# A nanobody against glycine cleavage system H protein

The target, glycine cleavage system H protein from Pentapetalae: MALRLFASRAASRLGISLLPRSYATVVGDLKYTDSHEWVKVEGNSATIGITDHAQEHLGDVVYVELPEEGAAVSQGTAFGAVESVKASSDVNSPISGTVTEVNNEVGDSPGLVNSSPYEKGWIIKVDLSSSDELNSLMDADKYSKFCEEEDAKH

The starting nanobody: QVQLQESGGGLVQAGGSLRLSCTYSGQGFIILLMGWFRQAPGKERETVATIMMKSGATQYADAVKGRFTISRDNAKDTVYLEMNSLKPEDTAVYYCASVIRPLGQPVQFNWGQGTQVTVSS

Here is the predicted structure of the unmutated complex.
Amino acid sequence: MALRLFASRAASRLGISLLPRSYATVVGDLKYTDSHEWVKVEGNSATIGITDHAQEHLGDVVYVELPEEGAAVSQGTAFGAVESVKASSDVNSPISGTVTEVNNEVGDSPGLVNSSPYEKGWIIKVDLSSSDELNSLMDADKYSKFCEEEDAKH
Amino acid sequence: QVQLQESGGGLVQAGGSLRLSCTYSGQGFIILLMGWFRQAPGKERETVATIMMKSGATQYADAVKGRFTISRDNAKDTVYLEMNSLKPEDTAVYYCASVIRPLGQPVQFNWGQGTQVTVSS
Repeated sequence: MALRLFASRAASRLGISLLPRSYATVVGDLKYTDSHEWVKVEGNSATIGITDHAQEHLGDVVYVELPEEGAAVSQGTAFGAVESVKASSDVNSPISGTVTEVNNEVGDSPGLVNSSPYEKGWIIKVDLSSSDELNSLMDADKYSKFCEEEDAKH
Repeated sequence: QVQLQESGGGLVQAGGSLRLSCTYSGQGFIILLMGWFRQAPGKERETVATIMMKSGATQYADAVKGRFTISRDNAKDTVYLEMNSLKPEDTAVYYCASVIRPLGQPVQFNWGQGTQVTVSS
């Protein structure tokens, strides 16, 4: 986190001692996995990507492995991968369903995963097969705690 | 397994040009991406330029945009980095790397041995 630039708020003043070690953006209306994927559900359609925390720890992303449209994905099972100079990481699906869209812009410009993880950096959209799976995912508060605990171990 | 052979490094004066080459070979995989990466003394390895082998889409680090060009020659199984308007800050070991999909296996990242580029003022 100390190496991460907080763009429009780059100042880490003593008066702002509330800033945690792993200050990554967490979006309040999403669900999260312990492998650092997010999902946004709109009706029966789910949009999936990796979190700001994940992209920060990966560093510069150079390649994103995308599935084919129409592929089946299962909760907790890898559907793709993110390759960076530092590391390779599977991208696990938060939910089960059928892939309806892949983000080809991320395929051509993998750095969108770094610069826009929750907006332009989405990876796939899925037609859900089971909404009950969402109940096992973390909300924003739980995910923030999980990240703090994970980072404290380093 | 993919074999990567870099060449073309050397010593050049600031403002000069070099062309790096990376010949790739081997069987049993599809090459998804080729790229050039660099590591200066005391710094982490960083992306310089990449090319998606199917689409031809290229990406460049901000520090090299407009000065460096990545290209490929599929007939020669070679990827090039044309480096123009070189600066002392470009001094580094330059690595060719590939992202491949071996038949029936996960995607793999493979590095070349590196070639030294030194830019003197």

The site comprised the target's strand residues V62, Y63, E65, A81, E83, S84, A87 and S88, loop residues D60, V61, V85, K86 and S109, and helical residues G107, D108, P110 and G111. Both chains are numbered sequentially, without an antibody numbering scheme. All structures and binding outcomes here came from computation rather than measurement.

## Around the target's V62, Y63 and E65

R101K, in the nanobody's CDR3, was predicted to bind worse than the starting design. The arginine had formed a salt bridge with target E65, and the variant could not be placed reliably. Since lysine keeps the charge, arginine's reach or its broad guanidinium group probably mattered.

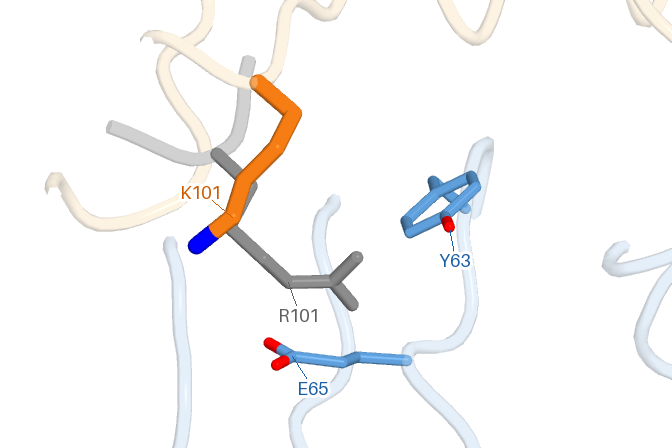
R101K near target Y63 and E65, with the old side chain gray, the new one orange and target residues blue. Only one of the repeated predictions is pictured each time, with dashes for its possible hydrogen bonds; a bond that most other predictions lack is treated as absent in the text.

With L33F in CDR1, predicted affinity fell sharply. The leucine had rested against target Y63, whereas the phenylalanine variant had no dependable binding mode. A rigid ring may have needed more room than was available.

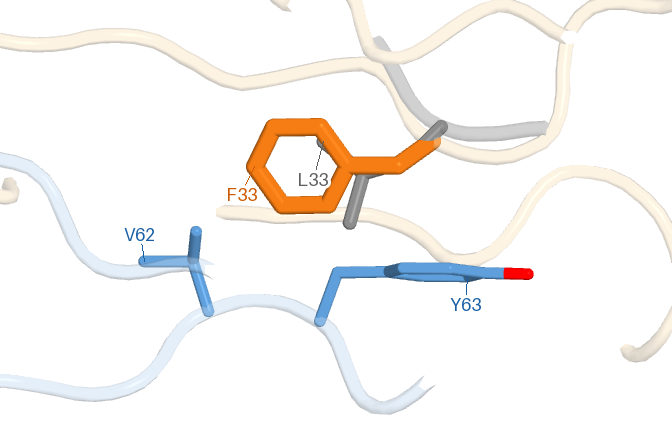
L33F beside target V62 and Y63.

M52D+S55G+F109W left predicted affinity about unchanged. In CDR2, D52 only grazed target Y63 and G107, where methionine had packed against Y63 and P110, and G55 gave up a faint contact with target D108. In CDR3, W109 kept phenylalanine's contact with target V62, spread over E83, S84 and V85, and hydrogen-bonded to E83. Gains and losses may have cancelled, so the starting design stayed.

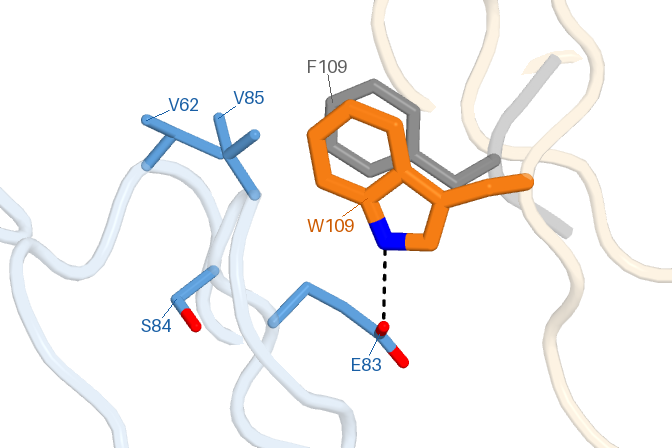
F109W among target V62, E83, S84 and V85.

L33Q was expected to hurt binding badly. No convincing complex emerged, plausibly because a long, polar side chain was a poor substitute for leucine against the ring of target Y63.

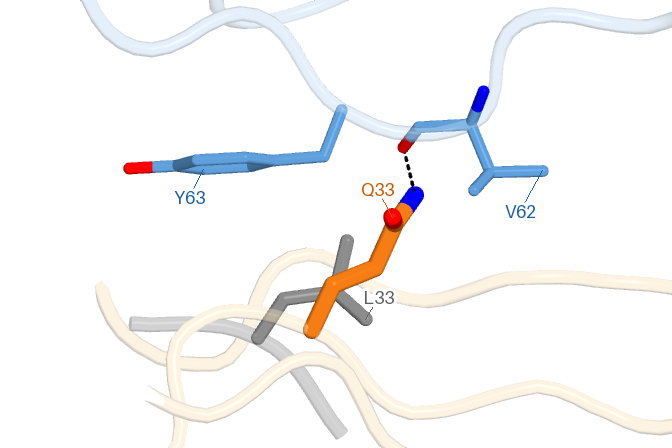
L33Q next to target V62 and Y63.

R101Y was predicted to weaken binding greatly, and its placement was uncertain. Tyrosine can donate a hydrogen bond, but it lacks the charge needed for a salt bridge with target E65.

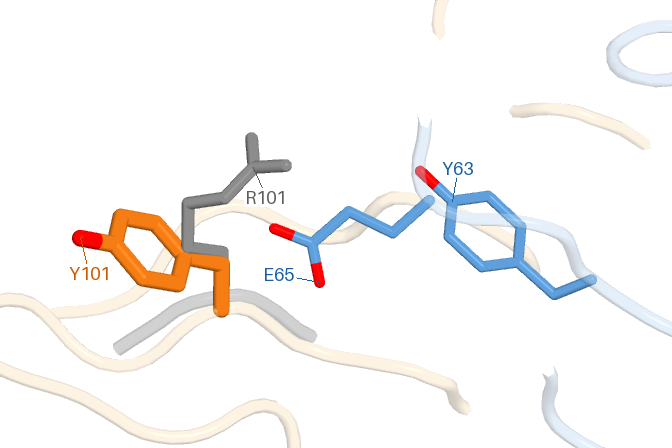
R101Y, laid onto the earlier design's pose, near target Y63 and E65.

Predicted affinity dropped steeply with R101I, again without a reliable complex. Isoleucine offers the carboxylate of target E65 neither charge nor a hydrogen bond, which likely explains the loss.

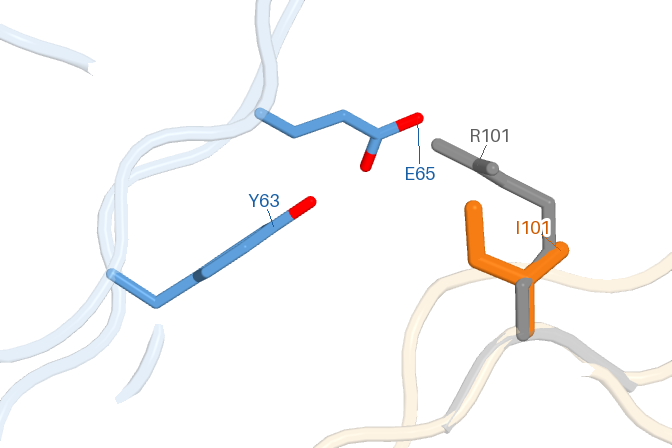
R101I superimposed on the earlier pose, with target Y63 and E65.

L32V+L33I+F109A was predicted to bind far worse. The CDR1 leucines had lain against target Y63, and F109 against target V62. Branching close to the backbone and removing a ring could each have spoiled that packing, but the variant's position was unresolved and no single replacement could be blamed.

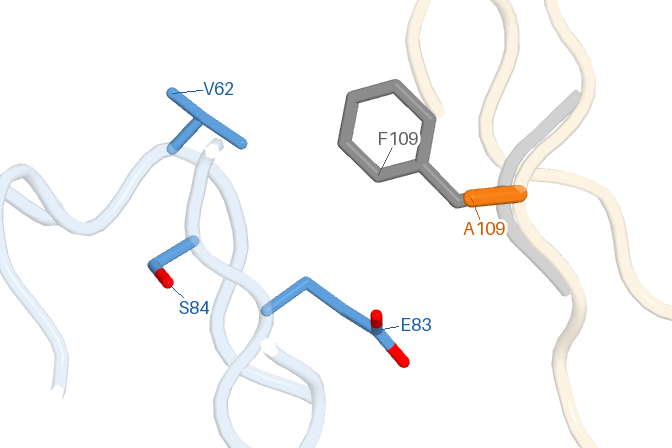
F109A overlaid on the earlier pose, near target V62, E83 and S84.

## The rim and the patch around V62

P106R, in CDR3, was expected to enhance affinity. Proline had made no lasting contact, while arginine reached target D90 and formed a salt bridge. The long, positive side chain apparently recruited an acid at the edge of the site, and this variant became the best design so far.

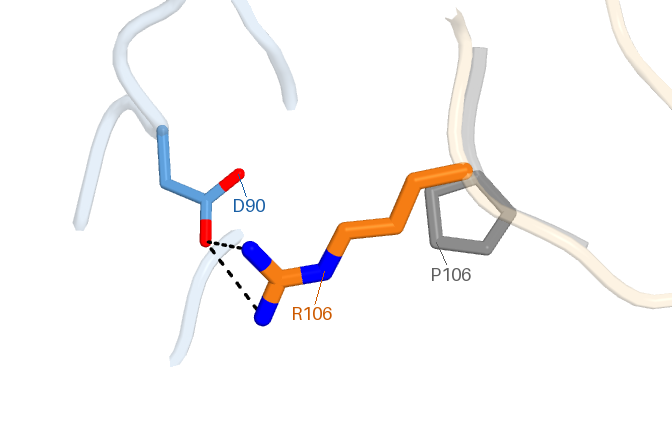
P106R with target D90.

Made on that design, S55Y was predicted to bind much worse. Serine had brushed target D108, but tyrosine found no stable partner. Nanobody T47 gained packing on target V62 while nanobody W111 lost it on target V85, suggesting that the bulky ring shifted the fit. The contacts did not explain so large a loss.

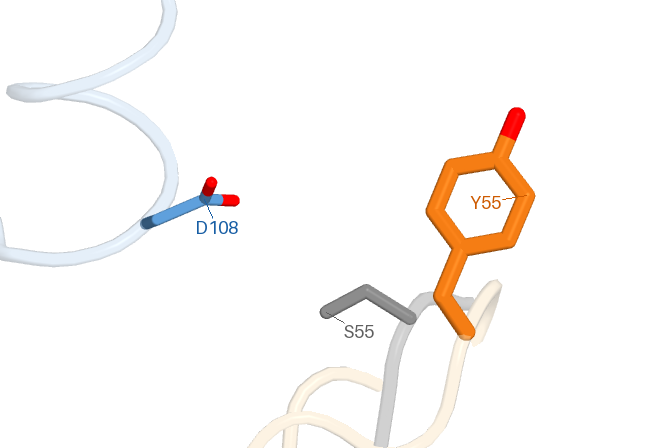
S55Y near target D108.

Predicted affinity rose with F109M. Phenylalanine had packed against target V62 and S84, and methionine kept only V62. In the nanobody's framework, however, E44 gained a salt bridge with target K86, and T47 gained hydrogen bonds to target D60. The flexible hydrophobic side chain may have let the framework settle more favorably. M109 was carried forward alongside R106.

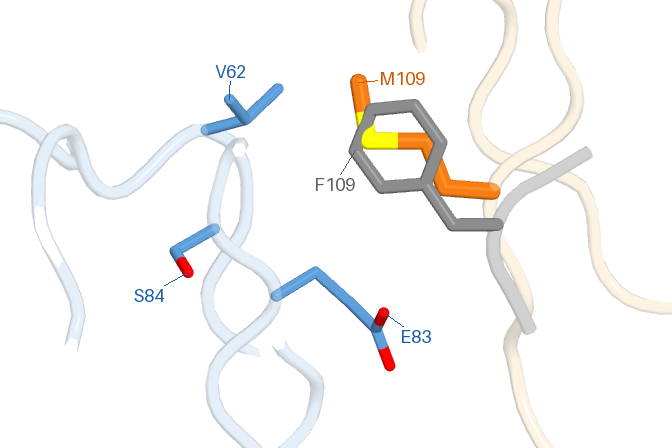
F109M beside target V62, E83 and S84.

L33K+T50N+S55Y was expected to reduce affinity severely. In the best design so far, L33 packed against target V62 and Y63, T50 in CDR2 skimmed V62, and S55 had no persistent contact. The variant could not be positioned with confidence. A charge against that hydrophobic patch was a plausible problem, although S55Y alone had already been predicted to do harm.

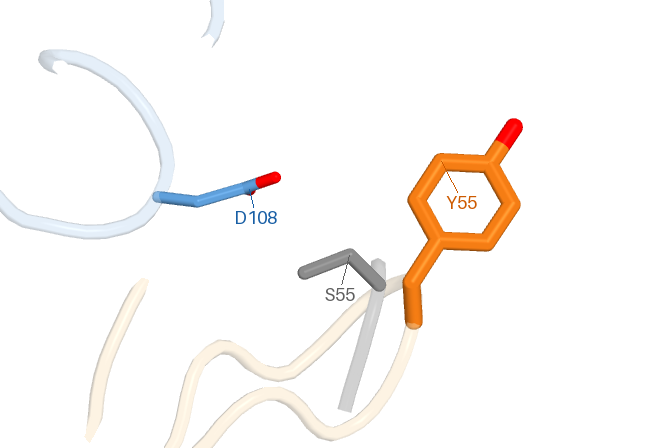
S55Y placed on the earlier design's pose, near target D108.

## The CDRs along the target's strands

M52Q was predicted to strengthen binding. Methionine had packed against target Y63 and P110, whereas glutamine hydrogen-bonded to the backbone of target V62. With similar reach and a polar tip, it seemed well suited to an exposed strand edge. Nanobody R45 also gained packing on target V85, though E44's salt bridge, T47's backbone hydrogen bond and L33's contact with target Y63 were lost. Q52 joined the best design so far.

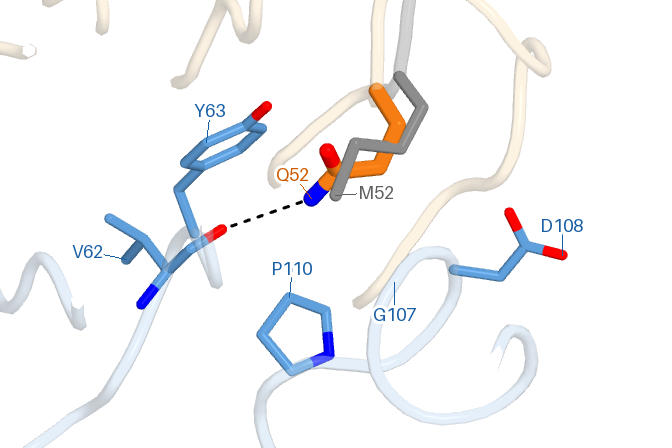
M52Q among target V62, Y63, G107, D108 and P110.

L32P+L33A+V107K was predicted to bind better and was adopted. P32 preserved the packing on target Y63, and A33 lay against Y63 where leucine had most recently touched V62. In CDR3, V107 had packed against target Y63, E65 and E83; K107 instead made a backbone-to-backbone hydrogen bond with target S88, which does not itself require lysine.

Elsewhere on the nanobody, R101 added a salt bridge with target E83, Q52 packed against target P110, and Q59 moved its hydrogen bond from target S109 to the backbone of G111. R106's salt bridge and R45's packing disappeared. Smaller CDR1 residues may have allowed the loops to reseat, but the credit could not be divided among the replacements.

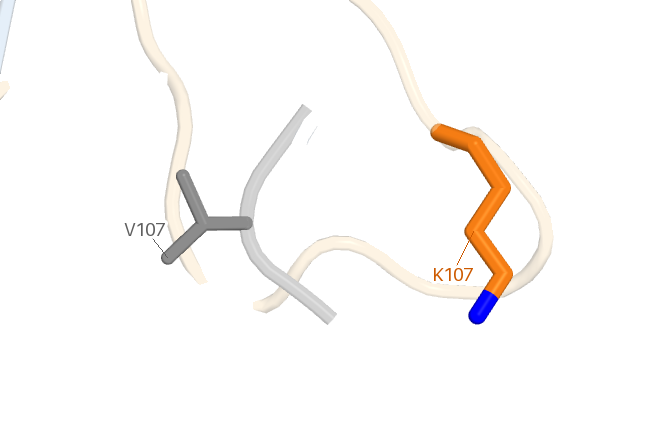
V107K with the old binder laid onto the new pose and no target residue close enough to draw.

Q52V lowered predicted affinity substantially. Valine retained the packing on target D108 and P110 but could not hydrogen-bond to the backbone of target V62. That bond, or the reach that glutamine shares with methionine, was probably what the position needed. Q52 stayed.

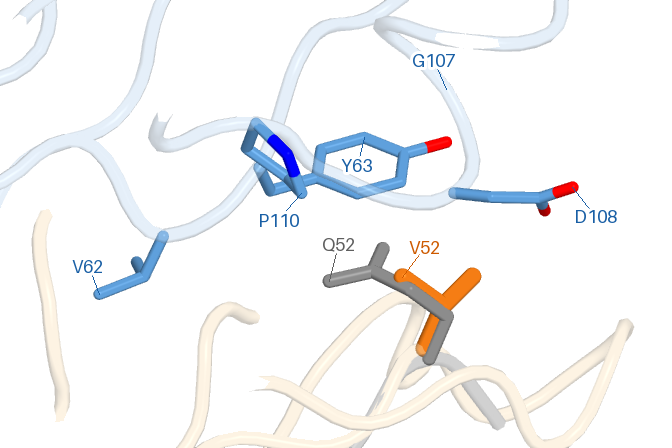
Q52V with target V62, Y63, G107, D108 and P110.

R101N was expected to hurt binding. Arginine now packed against target Y63 and formed salt bridges with E65 and E83; the short, neutral asparagine only brushed Y63. Nanobody K107 also lost its backbone bond to target S88, suggesting that arginine helped hold CDR3 in place.

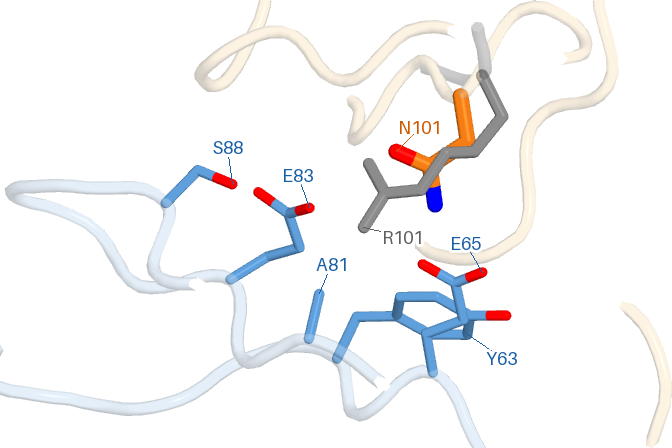
R101N near target Y63, E65, A81, E83 and S88.

T50A was predicted to bind far worse, although alanine packed against target V62 just as threonine had. Nanobody Q59 gained a hydrogen bond to the backbone of target V61 and lost its packing on S109. These modest changes did not account for the drop; threonine may have filled the space better or supported CDR2.

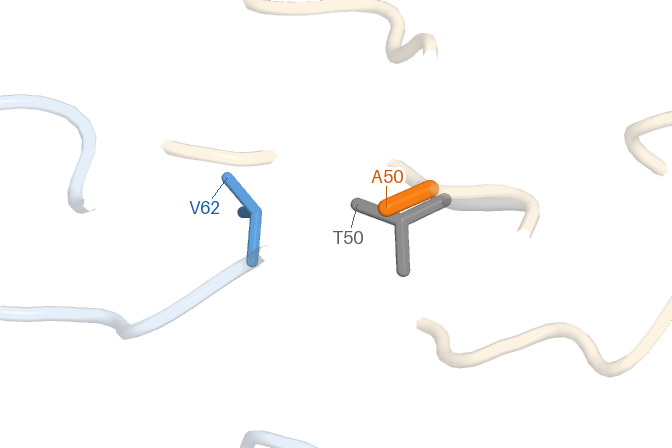
T50A against target V62.

On the best design so far, R101K was predicted to weaken binding. Lysine held none of arginine's contacts with target Y63, E65 or E83. Nanobody K107 took over the salt bridge to E65 and packed against Y63 and E83, but gave up its backbone bond to target S88. Supplying the charge from elsewhere apparently did not compensate.

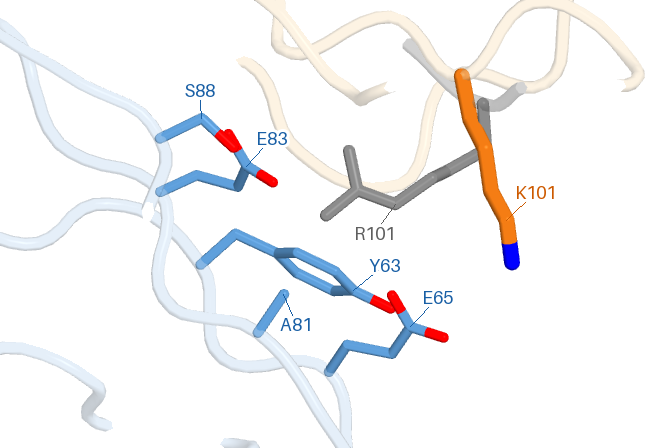
R101K near target Y63, E65, A81, E83 and S88.

With T50F+V99Y+K107T, predicted affinity fell a long way, and no trustworthy complex formed. T50 had packed against target V62, V99 in CDR3 against target Y63 and E83, and K107 had bonded to the backbone of target S88. Aromatic rings in place of compact residues may have crowded the interface, though none of these replacements was tested alone.

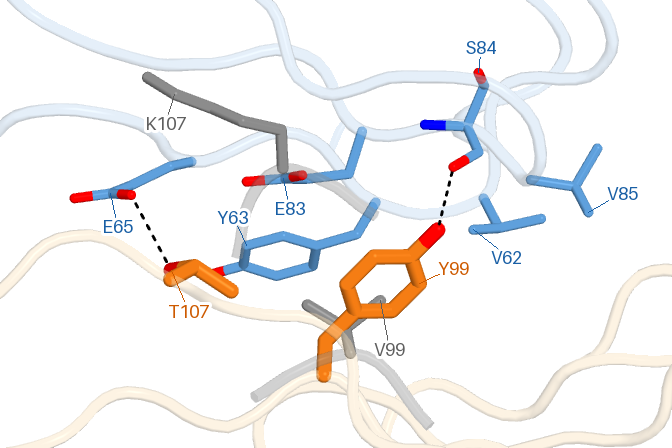
V99Y and K107T with target V62, Y63, E65, E83, S84 and V85.

## The complex as a whole

The best design overall carried L32P+L33A+M52Q+P106R+V107K+F109M. It was predicted to bind far better than the starting nanobody, with a confidently modelled interface.

Its sequence: QVQLQESGGGLVQAGGSLRLSCTYSGQGFIIPAMGWFRQAPGKERETVATIQMKSGATQYADAVKGRFTISRDNAKDTVYLEMNSLKPEDTAVYYCASVIRPLGQRKQMNWGQGTQVTVSS

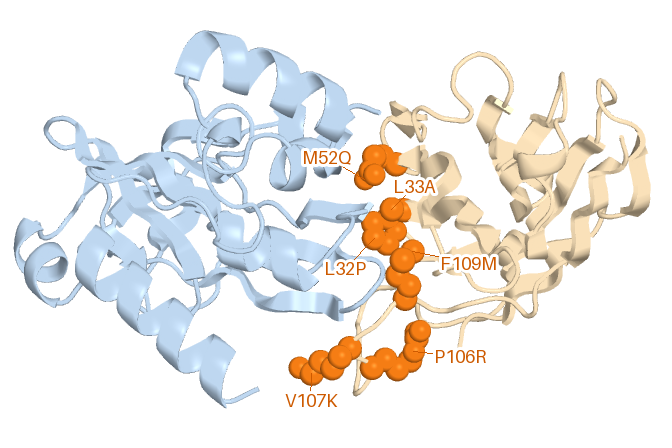
The whole final complex, with the target pale blue, the nanobody pale orange and side chains that differ from the start as orange spheres.

## What this target wants from a binder

The predictions favored close packing around the target's V62 and Y63. Nanobody P32, A33 and V99 covered Y63, while F37, T50 and M109 covered V62. Methionine was preferred to phenylalanine at 109, and threonine to alanine at 50. Aromatic or long polar side chains at 33 were disfavored; P32, A33 and K107 were supported only as a set.

For the target's E65 and E83, the predictions favored arginine at nanobody position 101, where even lysine fell short. Arginine at 106 was also expected to help, although its salt bridge to target D90 did not persist.

Around this core, the favored design hydrogen-bonded to the target's backbone, with Q52 reaching V62, Q59 reaching G111 and the main chain of K107 meeting S88. Nanobody T47 and S55 added hydrogen bonds to target D60 and D108, respectively. The predictions argued for keeping glutamine's long, polar side chain at 52 and a small residue at 55, and for avoiding valine at the former and tyrosine at the latter.